# Substitutions in a minibinder against a p15/PC4 family protein

The target is a transcriptional coactivator p15/PC4 family protein from Bradyrhizobium.

Target sequence: MTETARFNSRRSRQQRYREDALAGRLDVASDPAFATSPGDPLAEPRVVFQMWRGRQRTECIRLTISRLNGKAIGDLRIFFVTPTGHMQASKKGVAFSIEKLPDIRKALEKAEVIAIELDLIEAAP

Starting binder: SDDSKKKALKKFKKLHKALLKEAKKEGASKKALKLLKKAGKAGEKSIKKNDDEDPEEVYSLLILIAAILIAAKNDDDVYVSGWDDD

Structure prediction before any mutation:
């Protein structure tokens, strides 16, 4: 199944964002879809955190906040190091409206409880 | 080692099952649940094939993805995923 067929939706801003992410456009100051106003705190995408995968450090998971068609969008995505040393976005990721951050935080708290119950992490003091 | 990898895989499967249960309980959308199922399959594959990978990094990724998908009450709240690629 393809991602486009499974979303069962018309082409949308979210679909265009996915296409841009697949094209590696997260460093995309010249792309009209990522155009911003002067003084916008999201004039450049902001990497909130990243965490390397594997000892080889050839992939990382990034949480990025950027402006897409005037909206603030969060994106959790795997990035990889190209042979030239650049970080490039992969197809593997998920985008969401930044307005969902409080709900995502609550869901993370529940997931942490689950992880503690399963002995995957220790409870925080 | 082989014991460490088997133990990690068992813990990952338990985590994935628990997160799916929580997502259903919280009313995650049909699209979100499908994506969480695919993310679990991708995580298992990652643990099985990569001897250098720290399983805790895979657990963390699954937890982050699940949190986003649990928060997605509508199909339009979440877009773009490659987790269904084998």

Every structure and binding outcome here comes from computation rather than experiment.

## Lys31Phe and Ile68Leu

With Lys31Phe and Ile68Leu, the binder is predicted to grip the target worse than the starting design, which remains the reference, or best design so far. Binder Lys31, in helix 2, has no steady target contact, whereas Ile68, in helix 3, rests against the target's hydrophobic Leu76, Val94, Phe96 and Ile104. The candidate cannot be placed reliably, so contacts do not explain the loss.

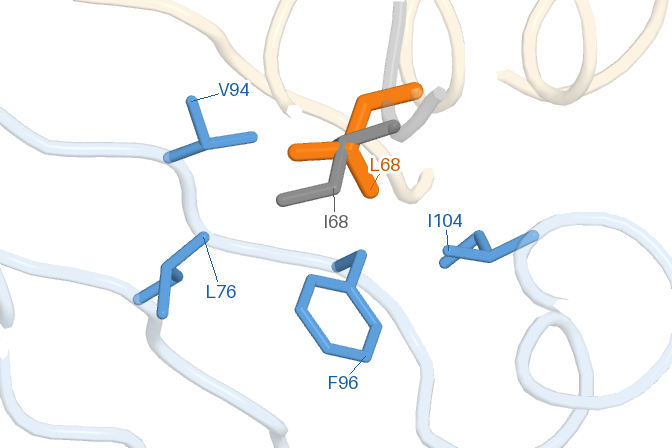
Ile68Leu beside target Leu76, Val94, Phe96 and Ile104, with the old side chain gray, the new one orange and target residues blue. Each close-up shows one of several predicted models, with close polar atoms joined by dashes; the text counts only contacts that most of the models share.

## Leu19Trp and Lys31His

For binding, Leu19Trp with Lys31His is predicted to be detrimental, and the reference stands. Binder Leu19, in helix 1, meets target Ala111. Tryptophan may be too bulky there, but the candidate's placement is too uncertain to tell.

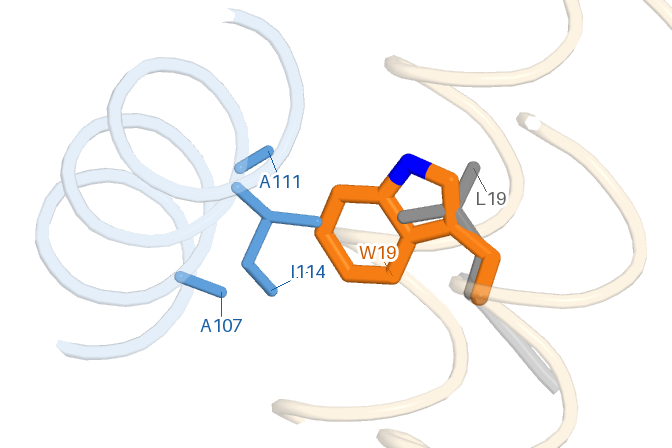
Leu19Trp near target Ala107, Ala111 and Ile114.

## Glu57Phe and Leu64Ile

The model suggests that Glu57Phe and Leu64Ile leave affinity far higher, and this candidate becomes the reference. In helix 3, binder Glu57 hydrogen-bonds to the backbone of target Gly54. Phenylalanine instead lies against target Met51, Trp52, Arg53, Glu59, Cys60 and Ile61, while binder Ile64 keeps its predecessor's contact with target Leu76.

The binder also shifts, and target Arg53 exchanges its salt bridge with binder Glu53 for one with Asp52, gaining contacts with binder Ser46 and Asn50. Burial of the aromatic ring plausibly drives the gain, although neither substitution is tested alone.

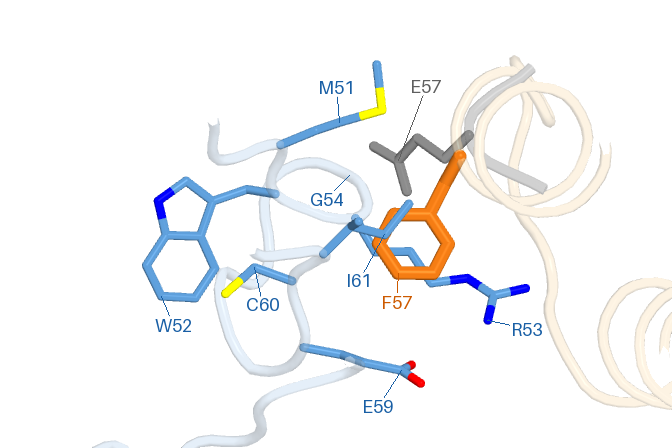
Glu57Phe among target Met51, Trp52, Arg53, Gly54, Glu59, Cys60 and Ile61.

## Glu22Asp and Ile63Leu

If the binder undergoes Glu22Asp and Ile63Leu, its complex is expected to form much less readily, so neither is kept. In helix 1, Asp22 preserves the salt bridge to target Lys110 and the contact with Ile114. In helix 3, Leu63 settles against target Ala111 and Ala115, which isoleucine only grazes. Binder Ser46 loses its hydrogen bond to target Arg53, but the contacts hardly explain so large a decline.

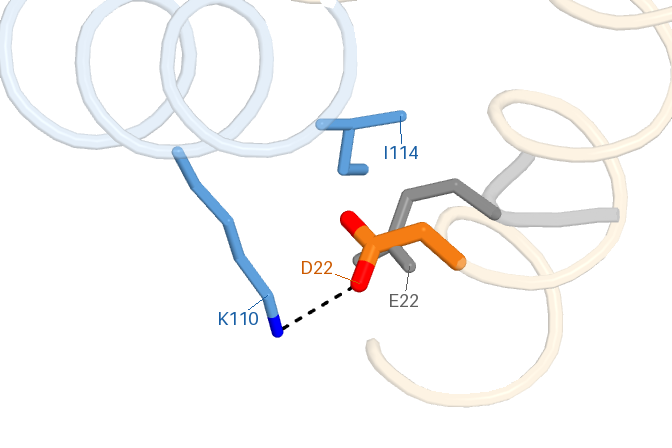
Glu22Asp beside target Lys110 and Ile114.

## Tyr59Met and Ile68Leu

With Tyr59Met and Ile68Leu, the modelled grip is much weaker, and the reference is unchanged. Binder Tyr59, in helix 3, covers target Leu120, which methionine scarcely reaches. Leu68 retains target Val94, Phe96 and Ile104 but loses Leu76. Either substitution may loosen the hydrophobic fit.

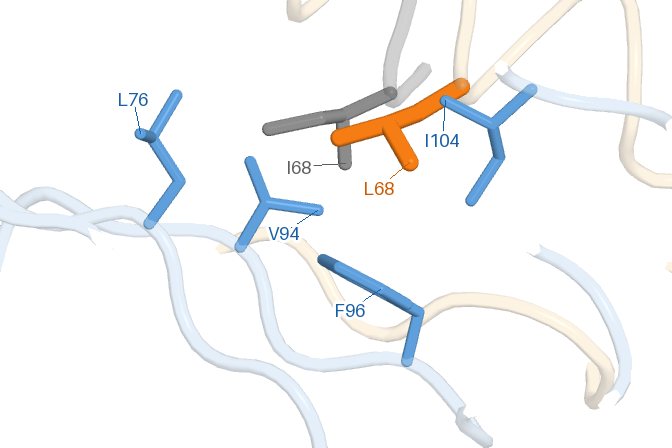
Ile68Leu with target Leu76, Val94, Phe96 and Ile104.

## Ala71Lys and Asp77Asn

Ala71Lys with Asp77Asn is predicted to be strongly detrimental to binding, and the pair is dropped. In helix 3, Lys71 keeps alanine's contacts with target Asp103 and Ile104 and adds Ala107. In the binder's following loop, Asn77 forms a backbone hydrogen bond with target Ser97 but gives up aspartate's salt bridge to Lys100. Removing a negative charge and adding a positive one near that lysine may be costly.

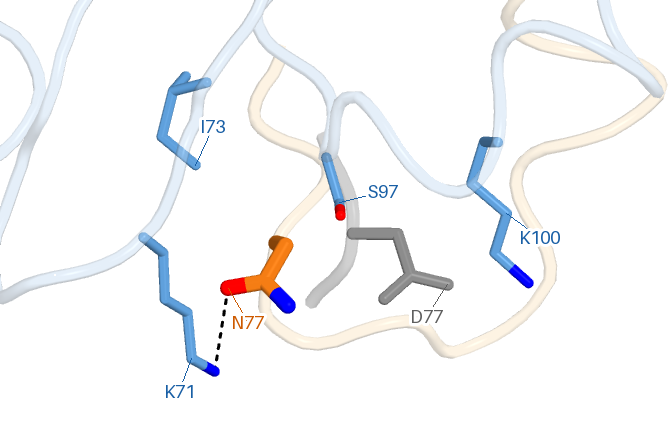
Asp77Asn near target Lys71, Ile73, Ser97 and Lys100.

## Ala71Asp and Gly82Trp

The model suggests that Ala71Asp and Gly82Trp leave affinity far lower, so the reference stays. Binder Gly82, in a loop, only brushes target Lys91 and Lys92. No dependable binding arrangement emerges. Aspartate might repel target Asp103, or tryptophan might restrict the loop.

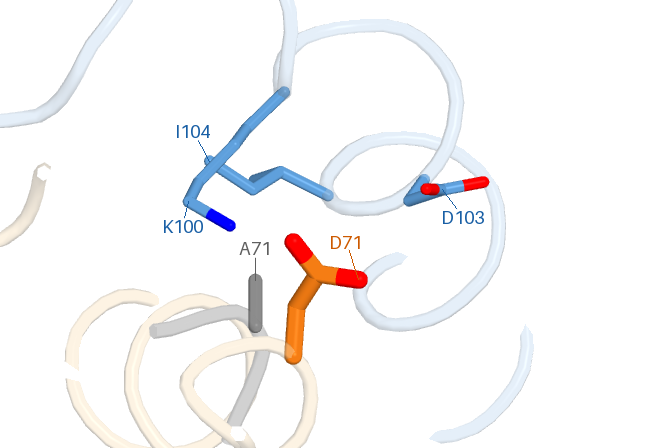
Ala71Asp near target Lys100, Asp103 and Ile104.

## Leu61Phe and Ile63Leu

If the binder undergoes Leu61Phe and Ile63Leu, its complex is expected to form more readily, and this candidate becomes the reference. In helix 3, Phe61 keeps leucine's contacts with target Ile61 and Ile78 and extends to Leu76 and Arg77. Leu63 again meets target Ala111 and Ala115.

Binder Ile64 gains target Phe49, and binder Ile65 gains target Leu76 and Val94. Fuller hydrophobic burial apparently outweighs the hydrogen bonds lost at binder Ser81. Since Leu63 also appears in a poorer candidate, its own contribution is uncertain.

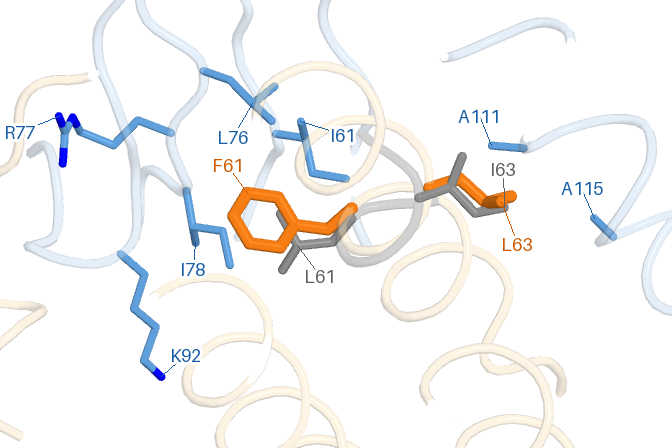
Leu61Phe and Ile63Leu with target Ile61, Leu76, Arg77, Ile78, Lys92, Ala111 and Ala115.

## Phe57Met and Ala67Glu

With Phe57Met and Ala67Glu, the binder is predicted to hold the target far less well, and neither is retained. Methionine removes the ring at binder position 57, while glutamate puts a charge where helix 3 faces target Ala107 and Leu108. Both could hurt, but the model finds no trustworthy placement.

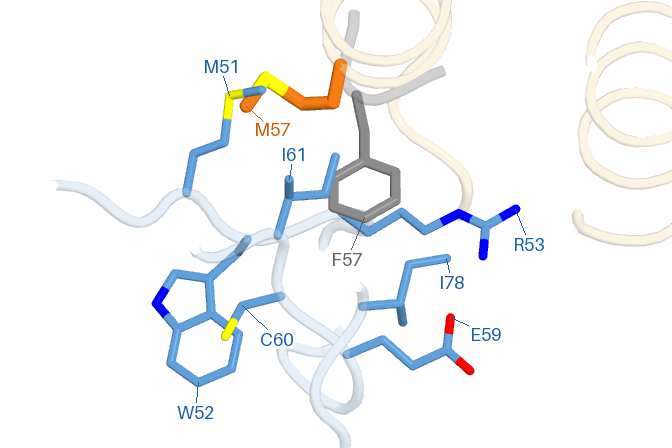
Phe57Met near target Met51, Trp52, Arg53, Glu59, Cys60, Ile61 and Ile78.

## Leu15Met and Ile64Ala

For predicted binding, Leu15Met with Ile64Ala is detrimental, and the reference holds. Binder Leu15, in helix 1, touches target Ala115, Leu118 and Leu120, whereas methionine retains only Leu120. Binder Ala64 keeps target Leu76 but loses Phe49. Both probably leave hydrophobic surface less well covered.

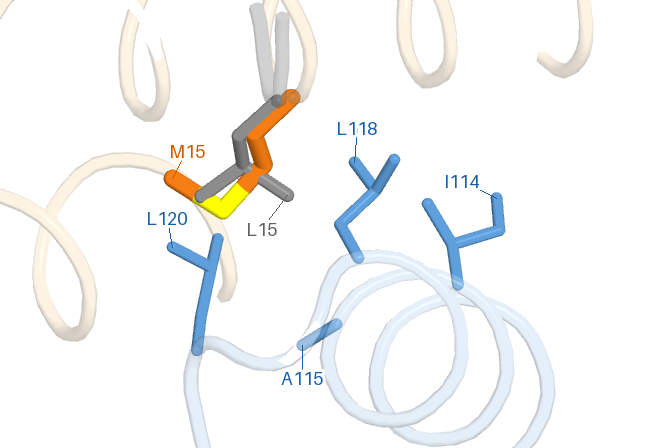
Leu15Met beside target Ile114, Ala115, Leu118 and Leu120.

## Leu15Met and Asp52Arg

The model puts affinity far lower with Leu15Met and Asp52Arg, so both are discarded. Binder Met15 now reaches target Leu118 and Leu120, though not Ala115. The charge reversal at binder loop position 52 removes the salt bridge to target Arg53, and binder Ser46 and Asn50 also lose that arginine. Repulsion between the arginines is a plausible cause.

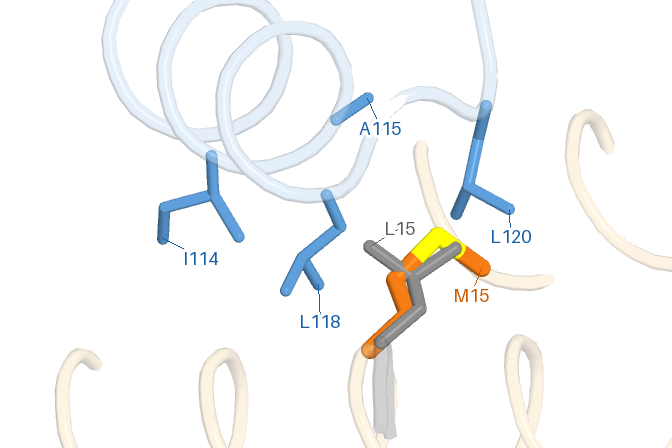
Leu15Met with target Ile114, Ala115, Leu118 and Leu120.

## Ala18Gly and Phe57Glu

After Ala18Gly and Phe57Glu, the complex is expected to form much less readily, and the reference is kept. Binder Ala18 only skims target Ile114 and Leu118, but glycine may destabilize helix 1. Restoring Glu57 sacrifices the ring's broad contact. Both explanations are tentative because the candidate has no reliable position on the target.

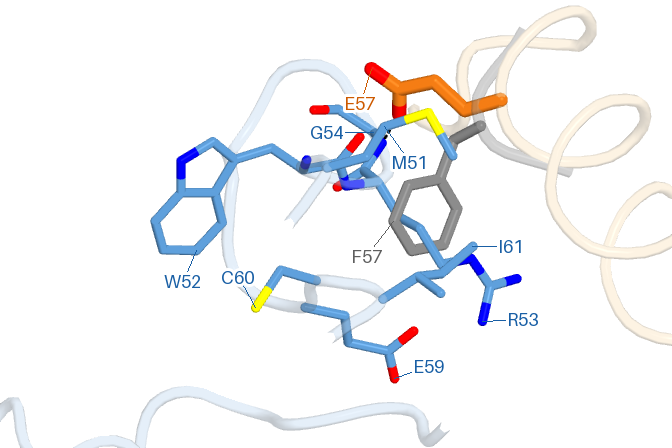
Phe57Glu among target Met51, Trp52, Arg53, Gly54, Glu59, Cys60 and Ile61.

## Phe57Pro and Ser81Thr

With Phe57Pro and Ser81Thr, the predicted grip is much weaker, and neither is carried forward. Of phenylalanine's target partners, proline retains only Arg53, and the salt bridge from binder Asp52 disappears. In the binder's terminal loop, Thr81 trades serine's contact with target Glu19 for a hydrogen bond to the backbone of Gly93. The decline is consistent with the ring acting as an anchor.

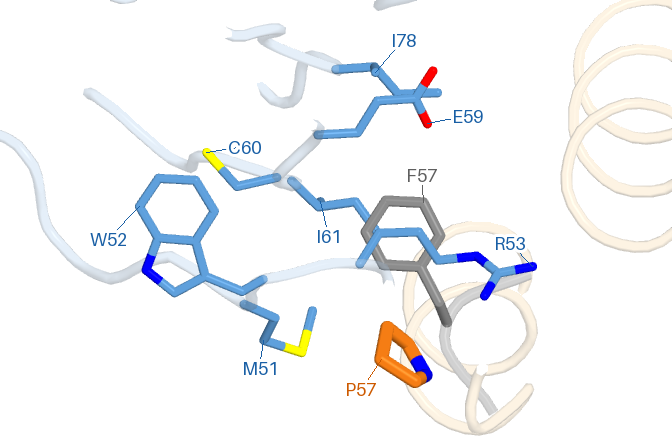
Phe57Pro near target Met51, Trp52, Arg53, Glu59, Cys60, Ile61 and Ile78.

## Ile68Leu and Tyr79Ser

For binding, Ile68Leu with Tyr79Ser is computed to be strongly detrimental, leaving the reference in place. Binder Leu68 again misses target Leu76. In the terminal loop, Ser79 keeps the backbone hydrogen bond to target Ala95 and adds a hydrogen bond to Gln15, but loses tyrosine's close fit against Ala95 and Phe96. The new polar contact seems a poor exchange for the buried surface.

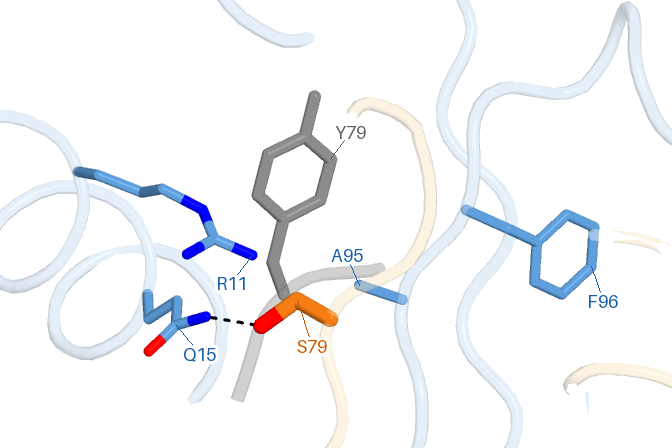
Tyr79Ser near target Arg11, Gln15, Ala95 and Phe96.

## Ala71Asn and Asp77Phe

The model suggests that Ala71Asn and Asp77Phe leave affinity lower, and the reference stands. Binder Asn71 loses alanine's backbone hydrogen bond to target Lys100 and its snug fit against Asp103 and Ile104. Phe77 makes only glancing contact with target Ala95. Binder Asp76 takes over the salt bridge to target Lys100, which may soften the loss.

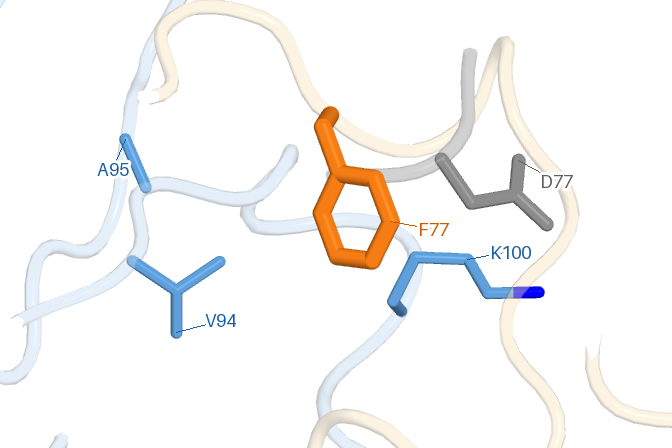
Asp77Phe near target Val94, Ala95 and Lys100.

## Phe61Gln and Leu63Met

If the binder undergoes Phe61Gln and Leu63Met, its complex is expected to form less readily, so neither is adopted. Binder Gln61 retains target Ile61 but loses Leu76, Arg77 and Ile78, and Met63 keeps target Ala111 but loses Ala115. A polar amide is probably a poor replacement for a ring on this largely hydrophobic surface.

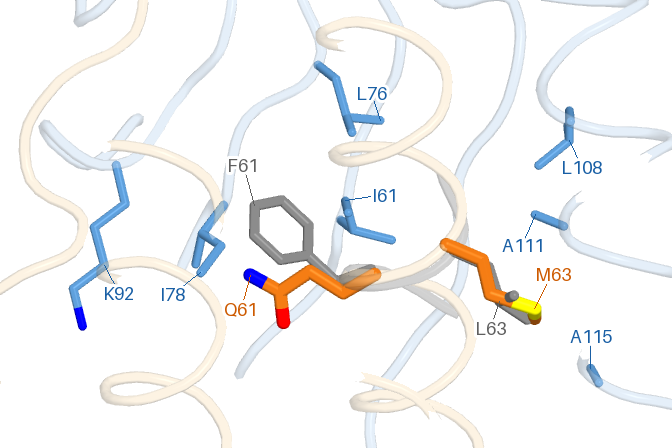
Phe61Gln and Leu63Met with target Ile61, Leu76, Ile78, Lys92, Leu108, Ala111 and Ala115.

## The resulting design

The best design combines Glu57Phe, Leu61Phe, Ile63Leu and Leu64Ile, all in helix 3. It is predicted to bind far better than the starting design, with a confidently modelled interface.

Final binder: SDDSKKKALKKFKKLHKALLKEAKKEGASKKALKLLKKAGKAGEKSIKKNDDEDPEFVYSFLLIIAAILIAAKNDDDVYVSGWDDD

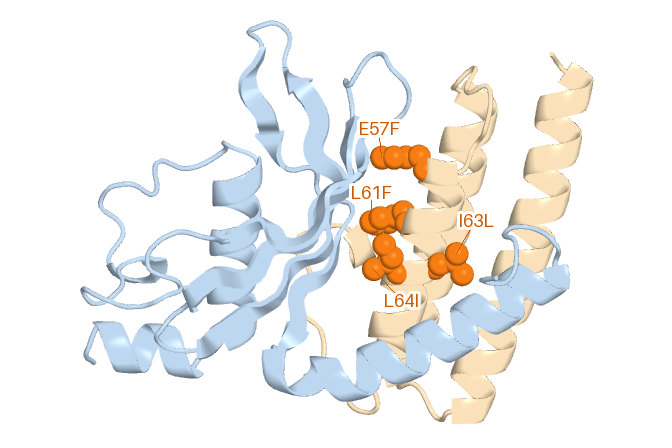
The final complex, with the target pale blue, the binder pale orange and side chains that differ from the start as orange spheres.

## What the target asks of a binder

Because substitutions come in pairs, preferences at single positions are inferences. The predictions favor a hydrophobic helix 3, with Phe57 against target Trp52 and its neighbors and Phe61 against target Ile61, Leu76 and Ile78. Binder Leu63, Ile64 and Ile68 supply branched aliphatic contacts, while small alanines at 67 and 71 fit against the target's helix. Binder Leu15 and Tyr59 cover target Leu120, and binder Tyr79 lies along target Ala95 and Phe96.

Around this core, the predictions favor acidic binder residues facing basic target ones: Asp52 for Arg53, and Asp77 or its neighbor Asp76 for Lys100. They disfavor candidates that replace the aromatic rings, enlarge or charge the alanines, exchange Ile68 for leucine, or put a positive charge opposite target Arg53.